A binder for this site on ketohydroxyglutarate aldolase from Actinophytocola xanthii had to cover exposed leucine and valine side chains while accommodating the aspartates and glutamates around them. Burying hydrocarbon is favorable, but taking water away from a carboxylate is costly unless a polar partner replaces it. All structures and outcomes here were computed, not measured.

Target sequence: MERVTVTIEDGADFSTVVEALRRAGFTVAEPLETLGVVTGTVERDALASLSAVPGVSDVERQYEIQLPPPDAPVQ

Starting nanobody: QVQLQESGGGLVQPGGSLRLSCAASGLFSTILLMGWFRQAPGKEREFVAMILVRYGRTDYADSVKGRFTISRDNGKNTVYLQMDSLKPEDTAVYYCAALPRGLPSSFGEEGFASWGQGTQVTVSS

Predicted starting complex, target first:
Amino acid sequence: MERVTVTIEDGADFSTVVEALRRAGFTVAEPLETLGVVTGTVERDALASLSAVPGVSDVERQYEIQLPPPDAPVQ
Amino acid sequence: QVQLQESGGGLVQPGGSLRLSCAASGLFSTILLMGWFRQAPGKEREFVAMILVRYGRTDYADSVKGRFTISRDNGKNTVYLQMDSLKPEDTAVYYCAALPRGLPSSFGEEGFASWGQGTQVTVSS
Repeated sequence: MERVTVTIEDGADFSTVVEALRRAGFTVAEPLETLGVVTGTVERDALASLSAVPGVSDVERQYEIQLPPPDAPVQ
Repeated sequence: QVQLQESGGGLVQPGGSLRLSCAASGLFSTILLMGWFRQAPGKEREFVAMILVRYGRTDYADSVKGRFTISRDNGKNTVYLQMDSLKPEDTAVYYCAALPRGLPSSFGEEGFASWGQGTQVTVSS
């Protein structure tokens, strides 16, 4: 399962696009309709299908793990 | 992890203007939303404005629409709150806050994981 943030186009109907995302395999975690954003999860092999949903502006995988900073040495 | 530092608070006459700044340090790329909240004496802290950091989309509390503008400077990891037409009821401590890109449990105040120390804004009548 991939954690993703989906940005919905201005002027698109938020609930209609979210329902289409669900049909494409998206599980909604938290919607933010006022900013046109919804977070959730999708299977890795269905990730590309989310971008094809009408009304989707962008699909971005969320950052959970960062490389250690340069000042955190590991021997 | 992100550390936030507000600046720009002060004393101003009604009808005046102030610009607040919130500088973010640490892993700025981990921030989904930045926002401003305020707390007047004896009142609960309330939402003022927020910005979707990557795309610049904004939302405002009804009480400040048309008077306050949130913006960002991508090059400086800084968010601003331009406050115009200030009123005595805008007197409060203003807090900058950040909501991380992880799966948030809420987009409300409780979902904001990083907070500044606050800056006082006083609008004297």

Numbering is sequential along each chain, not by an antibody scheme, and residues are the binder's unless assigned to the target. In the starting model, Leu33 of CDR1, Met50 and Leu52 of CDR2, and Phe107 of CDR3 covered the patch formed by target Leu32, Leu35 and Val37. Arg54, Arg57 and Arg101 faced the surrounding acids. Each mutant was made from the current lead, initially this design, and compared with it.

The Arg101→Ile mutant was expected to bind more weakly than the current lead. In CDR3, arginine had formed a salt bridge with target Glu60, whereas isoleucine could only rest against it. The binder shifted and brought its Leu32 onto target Thr5, which apparently did not repay the lost charge pairing.

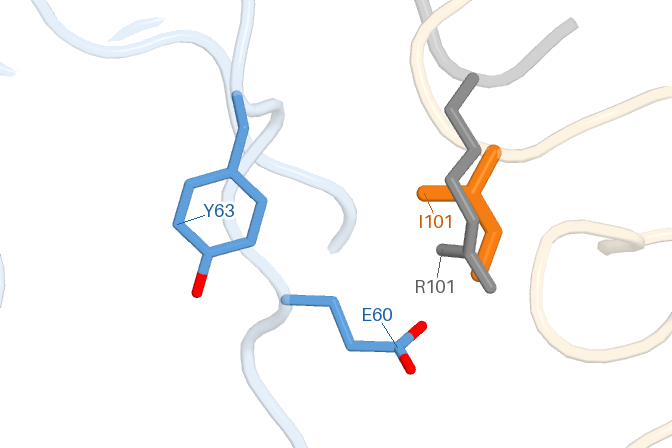
Arg101→Ile near target Glu60 and Tyr63, with the old side chain gray, the new one orange and target residues blue. Dashes in these pictures mark polar contacts in a single prediction; the text goes by what most predictions agree on, which may be fewer bonds.

Predicted affinity went down with Ser29→Ile + Arg54→Thr. Position 29 in CDR1 made no lasting contact in either form. In CDR2, Arg54 had paired with target Asp58 and Glu60, and the short, neutral threonine engaged neither, making that edit the likelier cause.

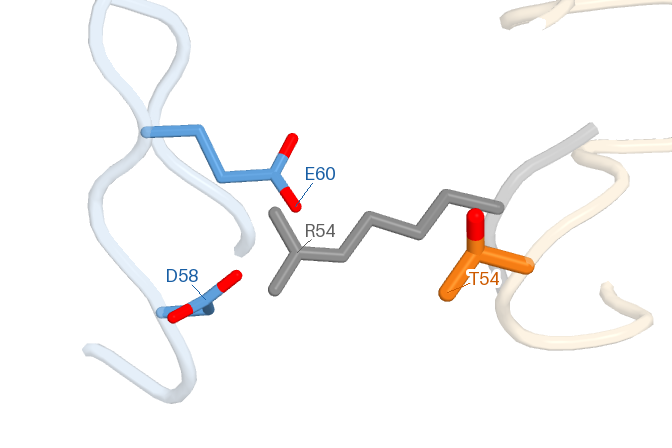
Arg54→Thr beside target Asp58 and Glu60.

The Leu27→Phe + Leu32→Tyr mutant was modelled to associate less readily than the current lead. Both CDR1 positions gained contact: Phe27 grazed target Pro68 and Pro69, and Tyr32 settled against target Thr5, which leucine had only brushed. However, Leu52 lost its packing against target Val37, so peripheral gains may have come at the expense of the central fit.

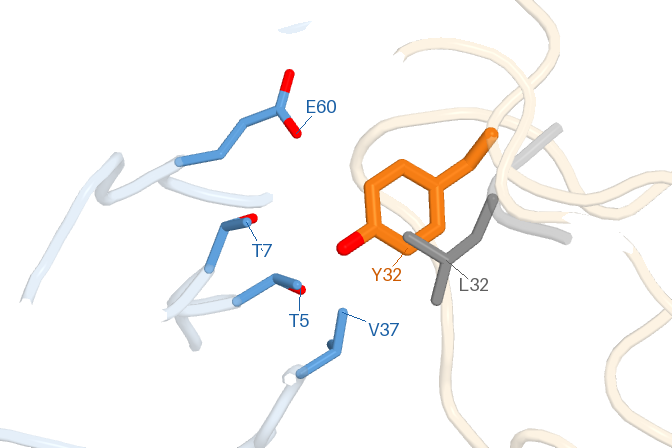
Binder Leu32→Tyr with target Thr5, Thr7, Val37 and Glu60.

After Met50→Tyr + Leu103→Gln, computed binding deteriorated. Met50 had spanned target Leu32 and Leu35, but tyrosine kept only the latter. In CDR3, Leu103 had lain against target Arg3, Thr39 and Gly40 and made a backbone hydrogen bond to target Gln62, while glutamine found no steady partner. Either loss could explain the result.

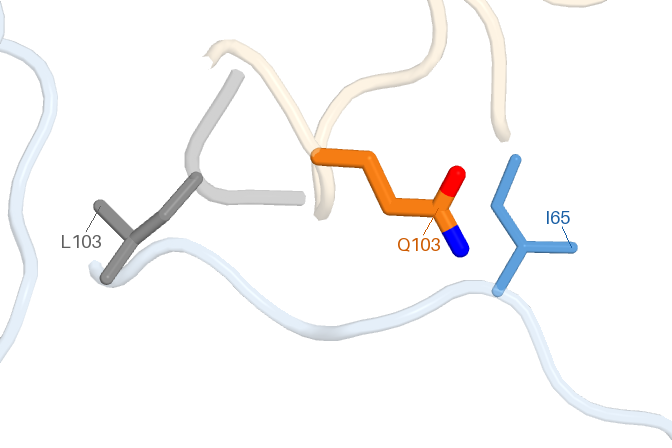
Leu103→Gln near target Ile65, with the old binder superimposed on the new pose.

The combination Leu52→Phe + Ser106→Lys greatly weakened the predicted interaction. Leu52 had fitted against target Val37, and Ser106 in CDR3 had skimmed target Glu30. The mutant could not be placed reliably, so its contacts were unknown, although an aromatic ring may have been too bulky for the hydrophobic patch.

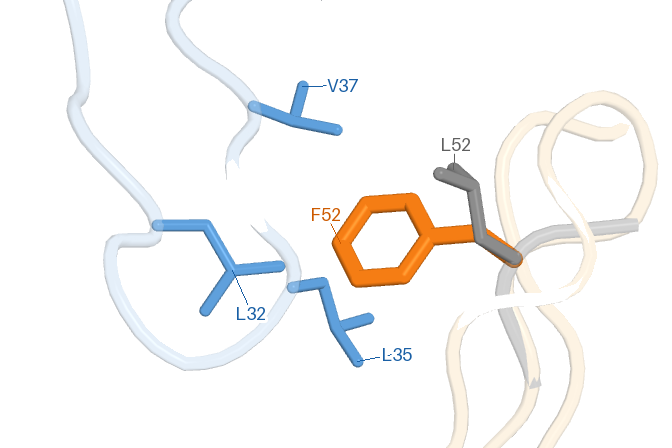
Leu52→Phe overlaid on the earlier pose, with target Leu32, Leu35 and Val37.

Much weaker binding was expected of Tyr55→Leu + Arg57→Gln + Asp59→Tyr + Pro104→Gln. In CDR2, Tyr55 had hydrogen-bonded to target Asp58, and Asp59 to target Thr34. Arg57 had bonded to the backbone of target Ile8 and Leu35 and paired with target Asp10, whereas Pro104 in CDR3 made only glancing contact. No dependable complex emerged, plausibly because so much of the polar network changed at once.

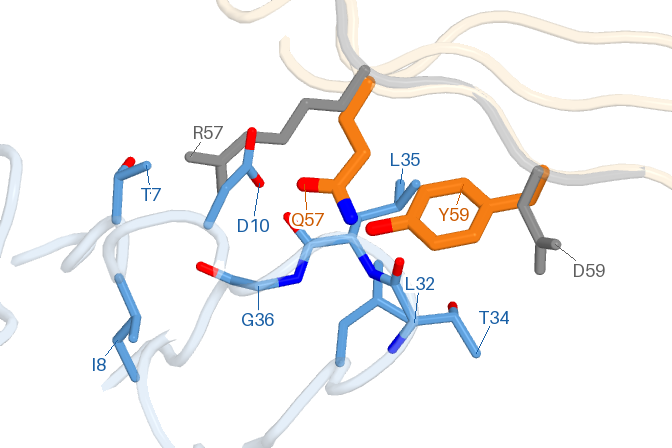
Arg57→Gln + Asp59→Tyr overlaid on the earlier pose, near target Ile8, Asp10, Thr34 and Leu35.

Predicted affinity fell sharply with Leu52→Asp + Pro104→Lys, and the binding geometry became uncertain. Aspartate put a charge where leucine had covered target Val37, probably at a high desolvation cost. Replacing proline, which had lightly touched target Glu30 and Thr39, may also have altered CDR3.

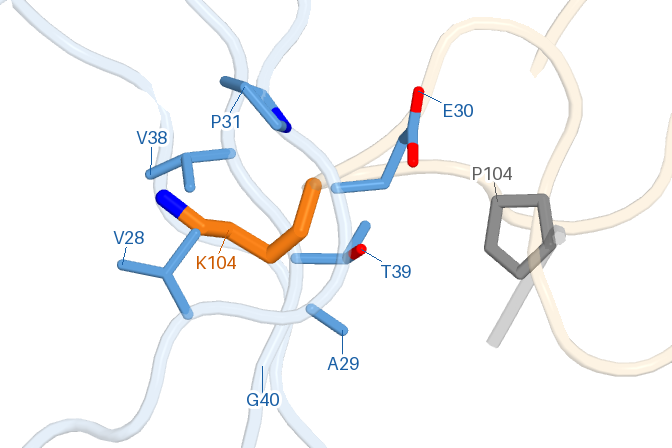
Pro104→Lys overlaid on the earlier pose, near target Glu30, Pro31 and Thr39.

With Arg57→His + Gly102→Tyr, the binder was predicted to associate far less readily, and it had no trustworthy placement. Histidine, shorter and mostly neutral, would struggle to reproduce arginine's bonds to the target's backbone and Asp10. Yet Gly102, which had grazed target Gln62, may have given CDR3 necessary flexibility, so neither edit could be singled out.

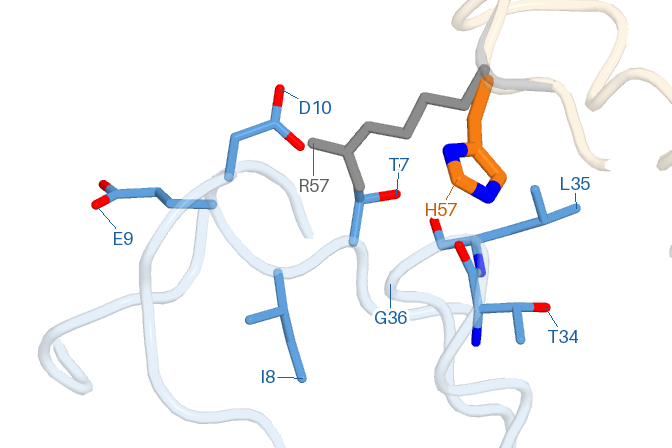
Arg57→His overlaid on the earlier pose, near target Ile8, Asp10 and Leu35.

Modelled binding deteriorated severely after Leu33→Lys + Asp59→Asn. Leu33 had leaned on target Leu32, and Asp59 had hydrogen-bonded to target Thr34. A lysine charge beside the hydrophobic patch seemed the harsher change, but there was no reliable structure to support that inference.

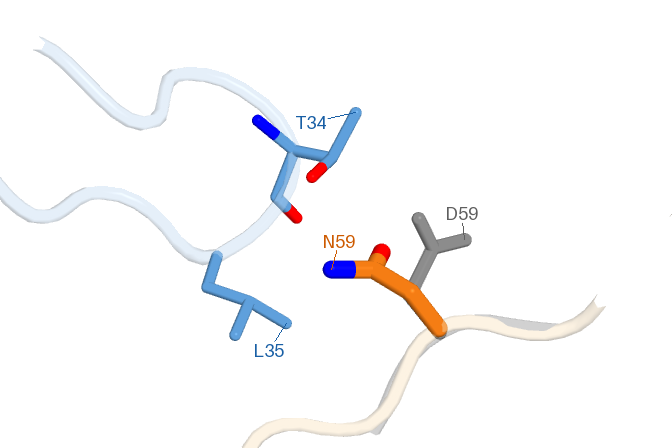
Asp59→Asn overlaid on the earlier pose, beside target Thr34 and Leu35.

The single edit Leu52→Ile greatly weakened the computed interaction and left the complex poorly defined. Isoleucine matches leucine in size and is similarly hydrophobic, but branches closer to the backbone. The fit at target Val37, or the conformation of CDR2, therefore appeared to depend on side-chain shape.

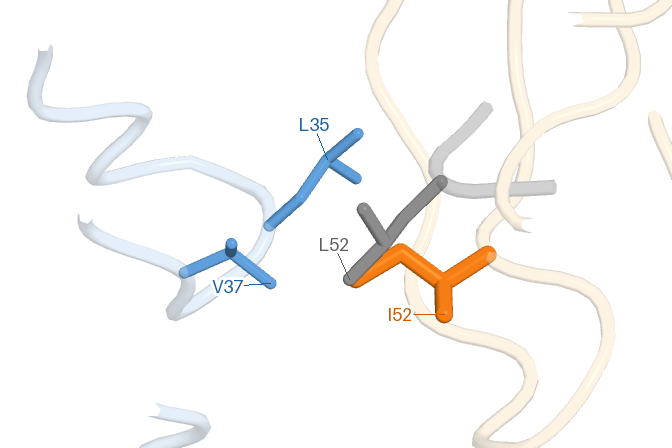
Leu52→Ile beside target Leu35 and Val37.

The Val53→Ile mutant was expected to bind on par with the current lead. Neither side chain at this CDR2 position engaged the target steadily, so the added carbon presumably had little to act on. The edit was not kept.

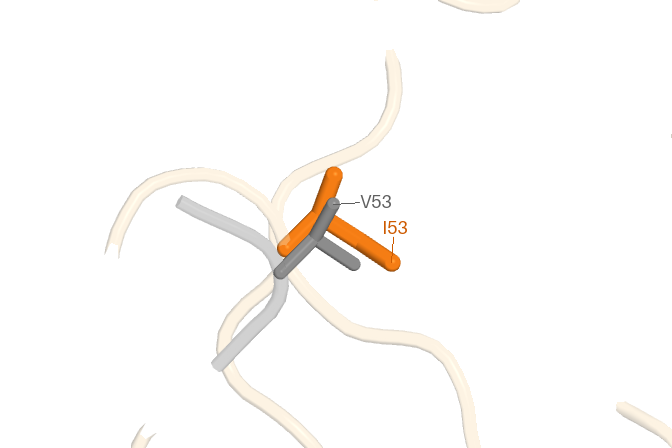
Val53→Ile, with no target residue close enough to be drawn.

Predicted affinity dropped steeply for Leu52→Met + Asp59→Ser + Gly102→His + Leu103→Tyr. The original residues had met the target at Val37, Thr34, Gln62 and the surface around Thr39. With CDR2 and CDR3 both altered and no credible arrangement to inspect, the loss could not be traced to one position.

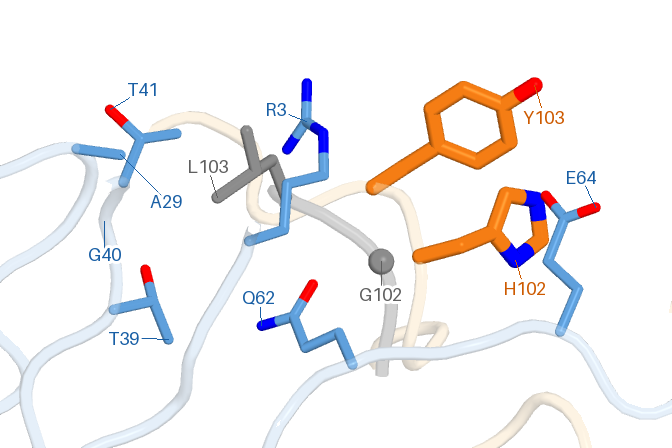
Gly102→His + Leu103→Tyr near target Arg3, Thr39, Gly40 and Gln62.

The Ser105→Asn + Phe107→Pro mutant was computed to associate far less readily, in no well-defined orientation. Ser105 had merely brushed target Glu30, but Phe107 had lain across target Glu30, Pro31 and Leu32. Proline removes that broad ring and restricts the backbone, making it the more probable cause.

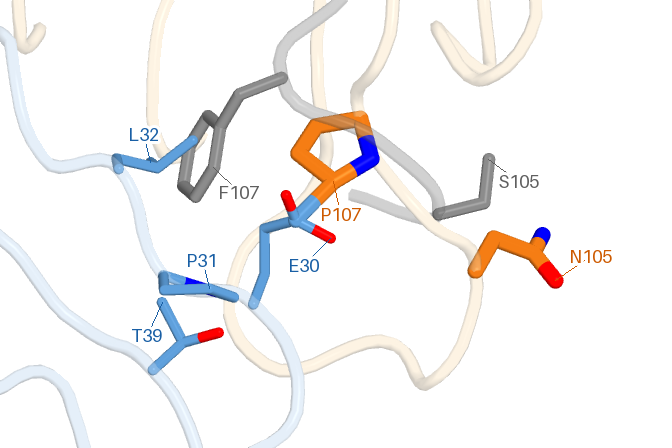
Ser105→Asn + Phe107→Pro with target Glu30, Pro31, Leu32 and Thr39.

Predicted binding worsened after Leu27→Ser + Thr58→Phe + Ser105→Val + Phe107→Tyr. Position 27 stayed off the target, and position 58 remained marginal. Val105 gained packing against target Leu32 and Thr39, but Tyr107 kept only a light touch on that leucine.

The binder also shifted, bringing Tyr55, Arg57 and Arg101 into contact with target Ser57, Gly36 and Asp58, respectively. Meanwhile, Met50 left target Leu32, and Asp59 lost its hydrogen bond to target Thr34. The new contacts were apparently worth less than those surrendered.

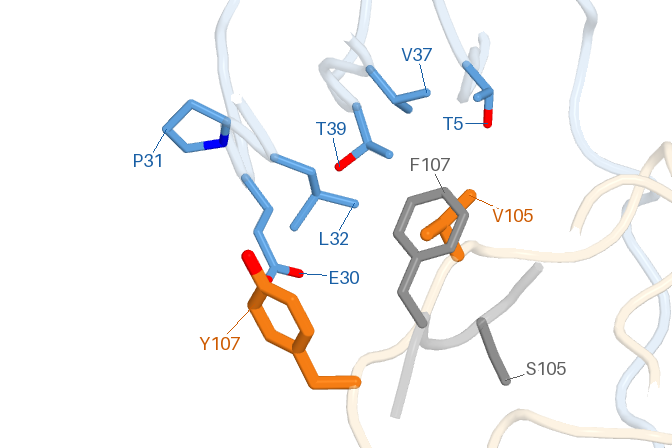
Ser105→Val + Phe107→Tyr near target Glu30, Leu32 and Thr39, with the old binder superimposed on the new pose.

Together, Leu32→Gln + Tyr55→Arg greatly weakened the modelled interaction, leaving no reliable placement. Binder Leu32 had scarcely reached target Thr5, whereas Tyr55 had rested on target Thr7 and Asp58 and hydrogen-bonded to the latter. Arginine might seem a natural partner for that acid, but its charge may have been a poor substitute for the ring's fit.

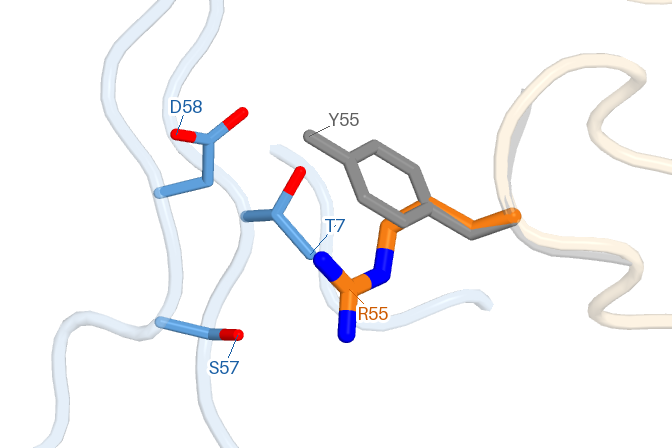
Tyr55→Arg overlaid on the earlier pose, with target Thr7, Ser57 and Asp58.

The Leu52→Met + Asp59→Ser mutant was expected to bind more weakly than the current lead, still the starting design. Met52 retained contact with target Val37, and Met52, Ser59 and Leu33 all pressed against target Leu35. The hydrogen bond to target Thr34 disappeared, however, perhaps outweighing the added packing. These same edits had fared much worse alongside Gly102→His + Leu103→Tyr, which implicated that CDR3 pair in the larger loss.

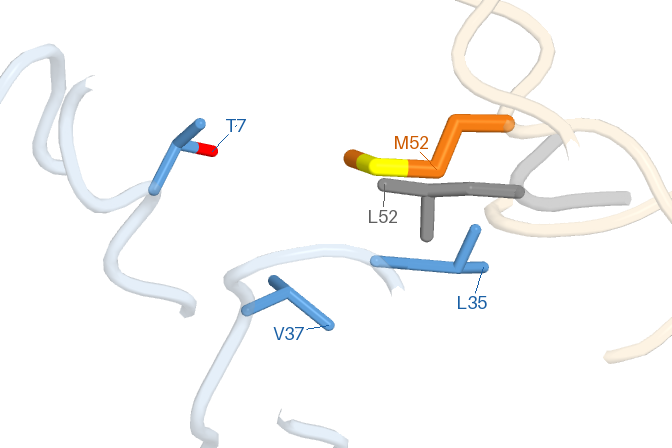
Leu52→Met with target Thr7, Leu35 and Val37.

Predicted affinity went up with Pro104→Val + Gly108→Lys, and this mutant became the current lead. Where proline had only skimmed the surface, Val104 nestled against target Thr39 and Gln62, and its backbone hydrogen-bonded to target Arg3 and Gln62. Gly102 also gained a main-chain hydrogen bond with the backbone of target Tyr63.

Replacing proline frees a backbone NH and relaxes the loop, which may have allowed this arrangement, although the earlier mutant carrying Lys104 with Asp52 had shown no benefit. Lys108, unlike glycine, just reached target Glu30 and may have added electrostatic attraction. Neither edit was tested alone.

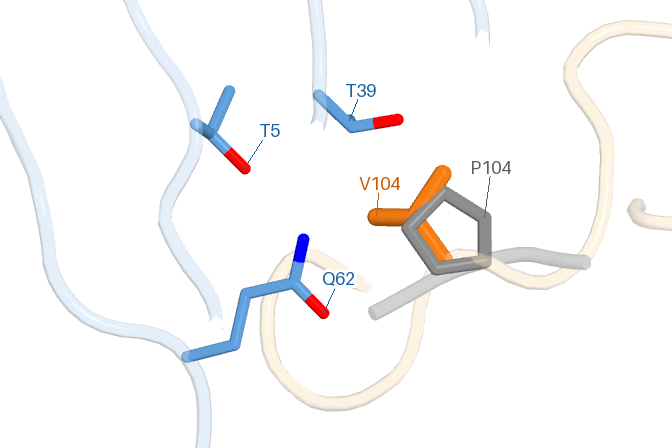
Pro104→Val near target Thr5, Thr39 and Gln62, with the old binder superimposed on the new pose.

The Leu33→Ile mutant was modelled to associate more readily, and the edit was carried forward. In the current lead, Leu33 had only grazed target Leu32 and Leu35. Isoleucine sat against target Leu35, and Leu52 gained contact with that residue as Asp59 lost it. Branching nearer the backbone, unfavorable at position 52, here seemed to give the target leucine a better hydrophobic cover.

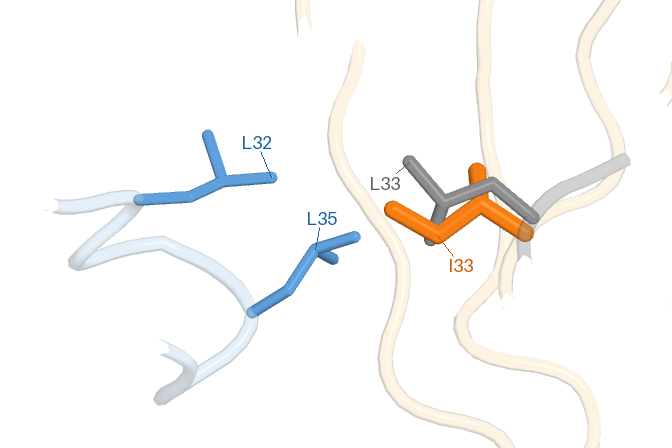
Leu33→Ile beside target Leu32 and Leu35.

Computed binding improved after Phe28→Leu + Met34→Ala + Leu99→Ile + Leu103→Arg, and all four edits were kept. Leu103 had by then been only loosely touching target Gln62 and Tyr63. Arg103 lay against that tyrosine, as suits a flat, cationic group near an aromatic ring, and Arg101 gained packing against target Glu60. Positions 28 and 34 in CDR1 and 99 in CDR3 made no steady contact before or after, but could have reshaped the loops, so the gain could not be assigned to arginine alone.

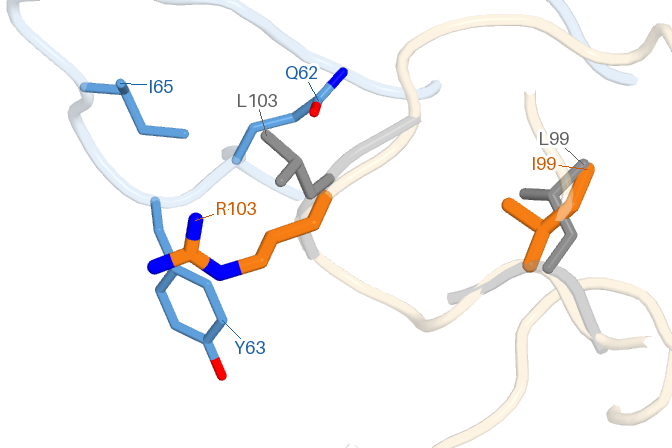
Leu99→Ile + Leu103→Arg with target Gln62, Tyr63 and Ile65.

This mutant was the best design overall, with a confidently modelled interface and far better predicted binding than the start.

Final sequence: QVQLQESGGGLVQPGGSLRLSCAASGLLSTILIAGWFRQAPGKEREFVAMILVRYGRTDYADSVKGRFTISRDNGKNTVYLQMDSLKPEDTAVYYCAAIPRGRVSSFKEEGFASWGQGTQVTVSS

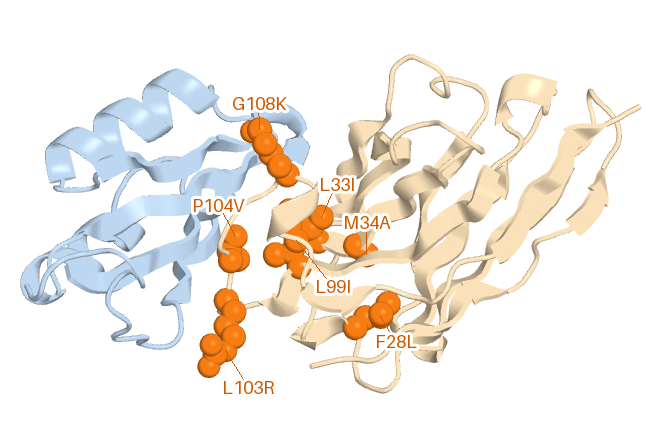
The whole final complex, with the target pale blue, the binder pale orange and side chains that differ from the start as orange spheres.

For this target, the predictions favored a closely fitted hydrophobic center: Ile33, Met50 and Leu52 over target Leu32, Leu35 and Val37, with the Phe107 ring extending toward target Glu30, Pro31 and Thr39. Around it they favored positive charge, with Arg54 and Arg101 at the target's Asp58 and Glu60 pair and Lys108 at target Glu30, which also hydrogen-bonded to Ser106. CDR2 supplied the Tyr55 ring against target Thr7, the long donor Arg57 for the target backbone, and the acceptor Asp59 for target Thr34. The favored CDR3 offered backbone hydrogen bonds from Gly102 and Val104 and laid Arg103 against target Tyr63.

The predictions disfavored every replacement tried for Leu52, even its isomer. They also disfavored removing charge opposite the target's acids and, on the less direct evidence of combined edits, placing charge on the hydrophobic patch or replacing Tyr55, Arg57, Asp59 or Phe107. Added contacts were favored when the hydrophobic center and its polar border stayed engaged.